User: The target is a DUF2493 domain-containing protein from an unclassified Candidatus Pelagibacter: MKIAVVGSRRYENKKKIKDFIFKIKQKYGERTIIVSGGCKTGADKYAKKYALELGLQYEEYPPFHEVHNLYCVLPESRYDKPFSMRNFFVRNKIIASACDFVAGFVPEGVEAKGTMNCISYAKKMKKNHIIIS

The starting binder is a nanobody: QVKLEESGGGSVQAGGSLRLSCAASGHLDGLTVRGWFRQVPGKEREGVARILTLIGDTWYADSVRDRFTISQDNAKNTVYLQMNSLKLEDTAIYYCTLLLFYLSPSSYSEEVWGQGTQVTVSS

Where do they meet?

Expert: The structures and binding outcomes here are all computed predictions, with none measured experimentally. Numbering is sequential along each chain rather than by an antibody scheme.

The binder's CDR2 covers target Phe20, Ile24, Ile130 and Ile132, a hydrophobic patch spanning helix and strand. CDR1 and CDR3 meet target Tyr28 and Phe101, and CDR3 hydrogen-bonds to target Asn128.

User: What does S107A do in CDR3?

Expert: Binder Ser107 hydrogen-bonds to the backbone of target Asp100. The replacement is predicted to weaken binding, so the start remains the running best. Alanine bonds through its backbone to target Asn128, while binder Leu31 loses some packing and binder Arg65 loses its salt bridge to target Glu108. Removing the hydroxyl may let the binder shift.

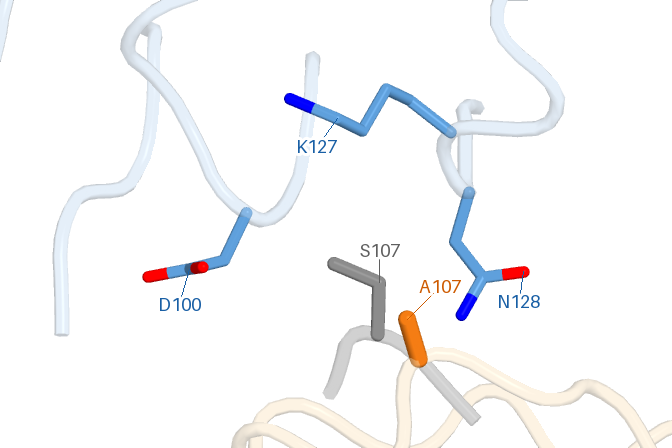
S107A beside target Asp100, Lys127 and Asn128, with the old side chain gray, the new one orange and target residues blue. The close-ups each come from a single predicted structure, whose polar contacts are dashed; a bond that most other predictions lack is treated as absent in the text.

User: And D57S in CDR2?

Expert: Binder Asp57 forms a salt bridge with target Lys16 and rests against Ile132. Predicted binding weakens, and aspartate stays. Serine only grazes these residues, so the lost charge pairing is a likely cause.

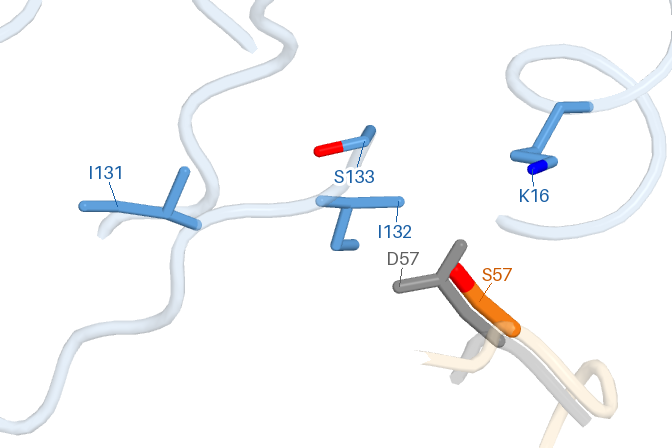
D57S near target Lys16, Ile132 and Ser133.

User: What about F101M in CDR3?

Expert: Binder Phe101 lies against the target's own Phe101 and Asn128. This step is predicted to strengthen binding and becomes the running best. Methionine keeps both partners, while binder Tyr102 gains a backbone hydrogen bond to target Asn128, and binder Leu103 and Ser107 reach target Ile3 and Lys127, respectively. A flexible side chain may help the loop settle.

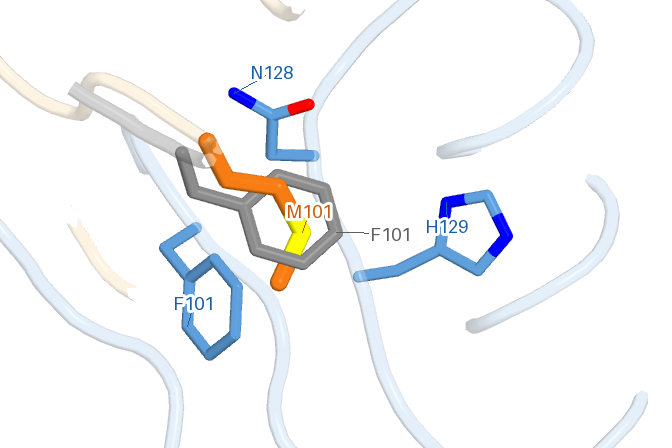
F101M with target Phe101, Asn128 and His129.

User: How does L31Y fare in CDR1?

Expert: Binder Leu31 nestles among target Ile24, Lys27, Tyr28 and Phe101. Tyrosine is predicted to weaken binding greatly and is dropped. The variant has no reliable pose from which to read contacts, but the rigid ring may be too bulky here.

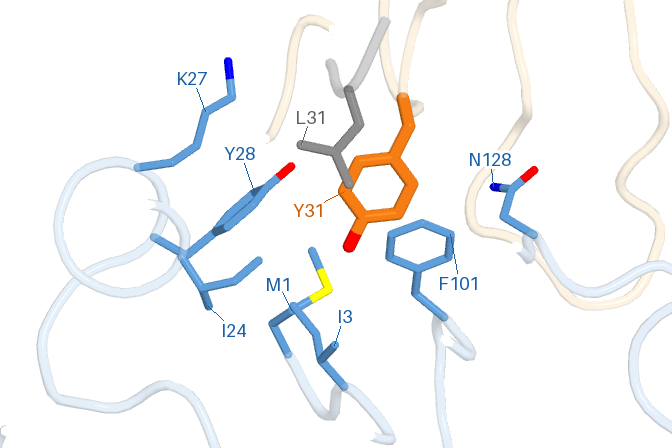
L31Y among target Ile24, Lys27, Tyr28 and Phe101.

User: What happens with I55F in CDR2?

Expert: Binder Ile55 touches target Lys16, Asp19, Phe20 and Ile132. Predicted binding weakens sharply, so isoleucine stays. The binder's placement becomes uncertain, perhaps because a ring cannot fit where helix and strand meet.

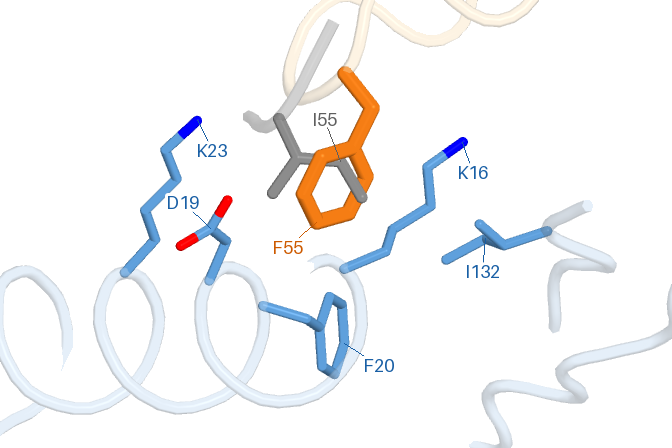
I55F with target Lys16, Asp19, Phe20 and Ile132.

User: And Y102F in CDR3?

Expert: Binder Tyr102 makes a backbone hydrogen bond to target Asn128. Predicted binding is essentially unchanged, and the running best keeps tyrosine. Phenylalanine makes the same bond, suggesting that the hydroxyl matters little.

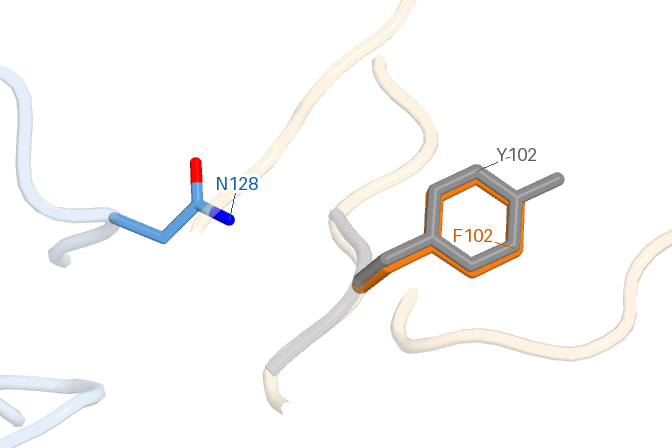
Y102F beside target Asn128.

User: What does L31M do?

Expert: Binder Leu31 still contacts target Ile24, Lys27, Tyr28 and Phe101. Predicted binding holds about level, so leucine stays. Methionine keeps target Phe101 and trades the others for Phe20. A flexible hydrophobic chain seems to adapt where tyrosine cannot.

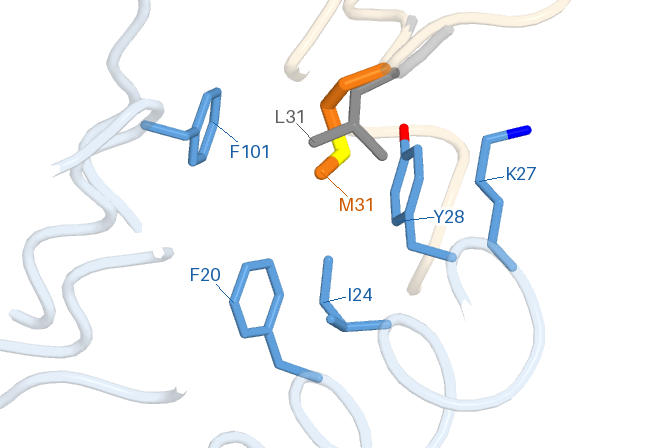
L31M among target Phe20, Ile24, Tyr28 and Phe101.

User: How about V33F in CDR1?

Expert: Binder Val33 just brushes target Ile130. The replacement is predicted to weaken binding substantially and is discarded. Phenylalanine and binder Met101 both come against Ile130, but binder Arg50 loses its hydrogen bond to the backbone of target Ile131, and binder Leu31 leaves target Lys27. The added bulk probably displaces its neighbors.

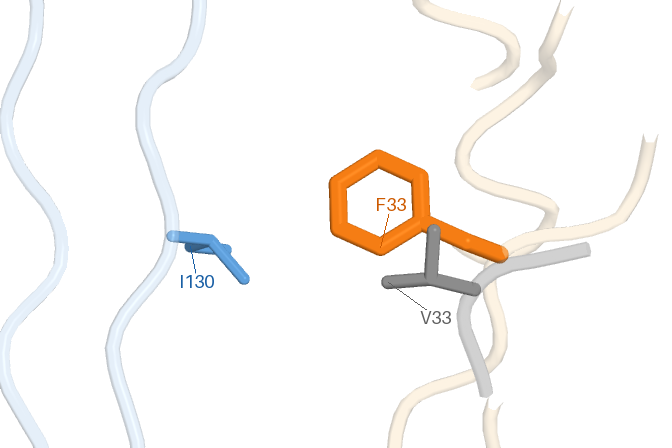
V33F beside target Ile130.

User: And L54Y in CDR2?

Expert: Binder Leu54 sits on the target helix at Phe20, Lys23 and Ile24. Predicted binding is far weaker, so leucine remains. No dependable pose emerges, though a larger ring with a polar tip plausibly fits this surface poorly.

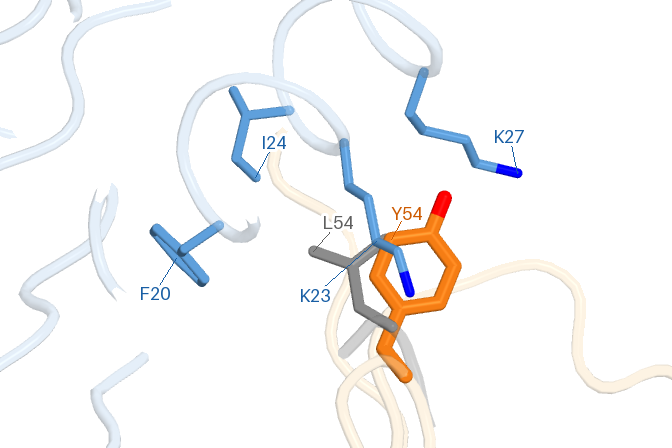
L54Y with target Phe20, Lys23, Ile24 and Lys27.

User: What comes of T32L/L100M/S104G?

Expert: Binder Thr32 in CDR1 and Leu100 in CDR3 have no lasting target contact, while Ser104 in CDR3 leans on target Met1. Together the replacements are predicted to strengthen binding, and all enter the running best. Leu32 and Met100 still lack steady partners, and Gly104 only skims target Met1 and Asp100. The contacts do not explain the gain, and no single replacement can be credited.

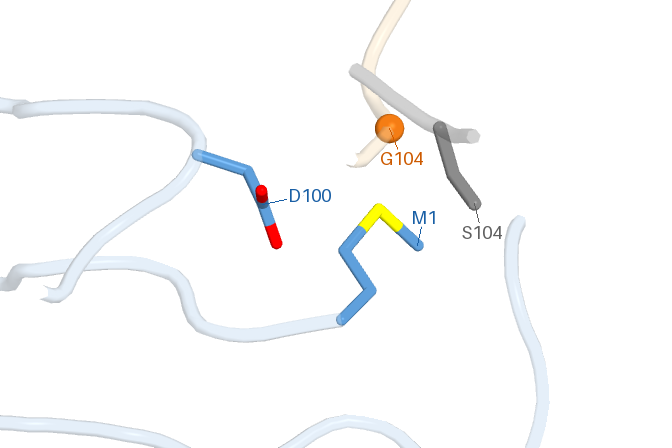
S104G near target Met1 and Asp100.

User: What about L31D?

Expert: Binder Leu31 remains among target Ile24, Lys27, Tyr28 and Phe101. Aspartate is predicted to weaken binding severely and is not kept. It makes only a backbone hydrogen bond to target Lys27. Some new contacts form elsewhere, but binder Leu54 loses target Phe20 and binder Ile55 loses target Ile132. A charge in this greasy patch probably forces a rearrangement.

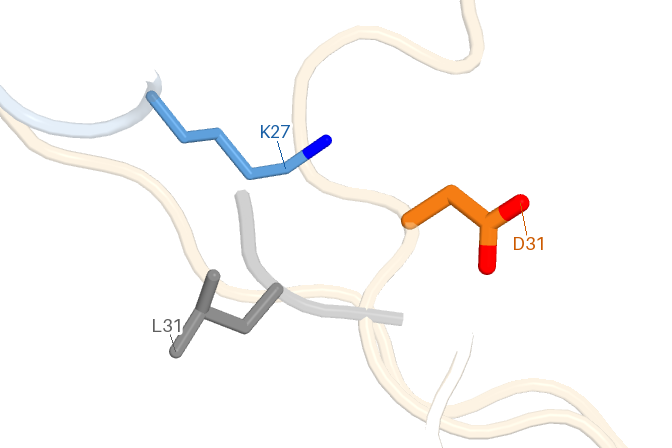
L31D near target Lys27, with the old binder laid onto the new pose.

User: How does L52F fare in CDR2?

Expert: Binder Leu52 rests on target Ile130 and Ile132. The step is predicted to strengthen binding and is carried forward. Phenylalanine keeps both and reaches target Phe20, while binder Asp29 gains a salt bridge to target Lys27. The ring likely fills spare room between strand and helix.

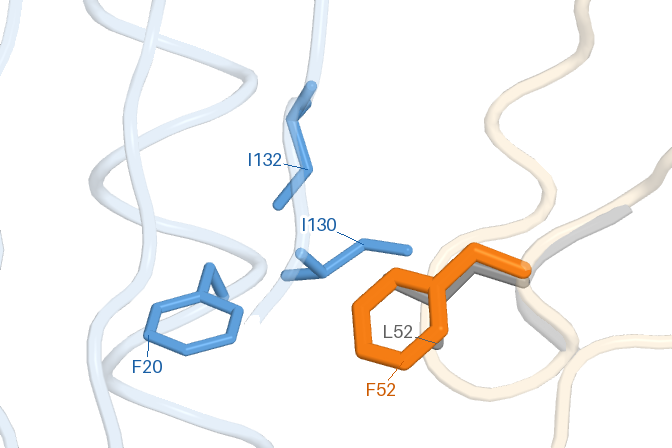
L52F with target Phe20, Ile130 and Ile132.

User: And G30R/I55L/L103Y, across the three CDRs?

Expert: Binder Gly30 lightly touches target Lys27 and Tyr28. Binder Ile55 meets target Lys16, Asp19, Phe20 and Ile132, and binder Leu103 meets target Met1, Tyr28 and Phe101. Predicted binding weakens greatly, so the running best stands. The variant cannot be placed reliably, and this step alone cannot identify the cause.

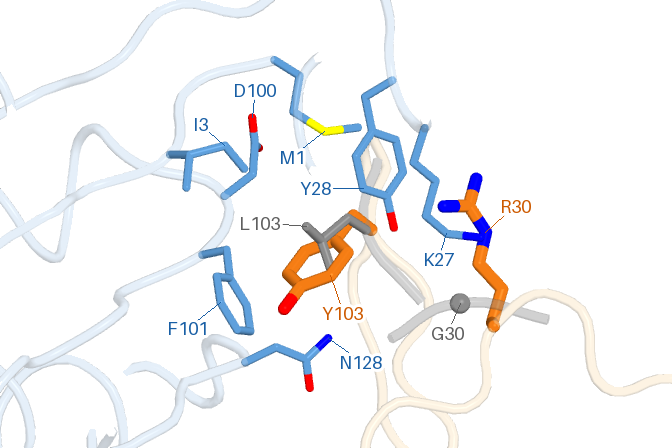
L103Y and G30R near target Met1, Lys27, Tyr28 and Phe101, with the variant laid onto the earlier design's pose.

User: What does G30R do alone?

Expert: Binder Gly30 sits at the fringe of target Lys27 and Tyr28. Arginine is predicted to weaken binding greatly and is dropped. The pose is again uncertain. Crowding, repulsion from Lys27 or lost backbone freedom could be responsible. G30R could account for the previous result, leaving the effects of I55L and L103Y unknown.

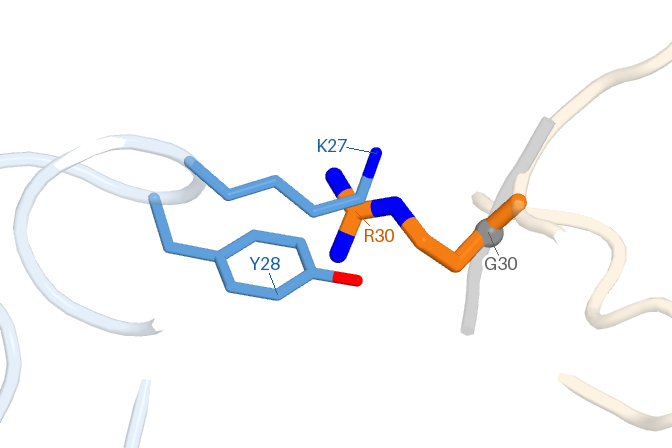
G30R near target Lys27 and Tyr28, with the variant laid onto the earlier design's pose.

User: What about L103P in CDR3?

Expert: Binder Leu103 lies against target Met1, Tyr28 and Phe101. Predicted binding stays about the same, and leucine is retained. Proline keeps those partners and adds target Asp100. Binder Ser107 gains a hydrogen bond to the backbone of target Lys126, while binder Tyr108 loses its bond to target Asn128, so the changes may cancel.

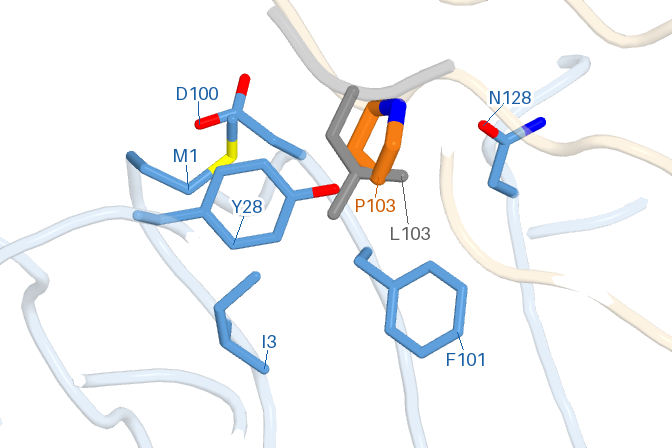
L103P with target Met1, Tyr28, Asp100 and Phe101.

User: Which design is best overall?

Expert: The one carrying T32L/L52F/L100M/F101M/S104G, which has a confidently modelled interface and is predicted to bind far more strongly than the start: QVKLEESGGGSVQAGGSLRLSCAASGHLDGLLVRGWFRQVPGKEREGVARIFTLIGDTWYADSVRDRFTISQDNAKNTVYLQMNSLKLEDTAIYYCTLLMMYLGPSSYSEEVWGQGTQVTVSS

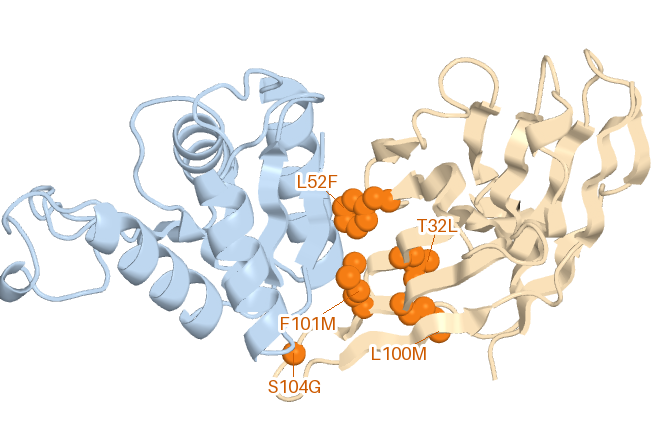
The final complex, with the target pale blue, the binder pale orange and side chains that differ from the start as orange spheres.

User: What does this target want from a binder?

Expert: The predictions favor closely fitted hydrophobic side chains. On the binder, that means phenylalanine at 52 to span strand and helix, leucine at 54, isoleucine at 55, and leucine or methionine at 31. In CDR3 they favor methionine at 101 and accept leucine or proline at 103. T32L/L100M/S104G is favored as a set.

Polar contacts surround this core. Binder Asp57, Asp29 and Arg65 pair with target Lys16, Lys27 and Glu108, respectively. Binder Arg50 bonds to the backbone of target Ile131, and the CDR3 backbone bonds to target Asn128.

The predictions disfavor the aromatic replacements tried at binder positions 31, 33, 54 and 55, aspartate at 31 and arginine at 30, as well as removing the charge of Asp57 or, at least in the starting design, the hydroxyl of Ser107.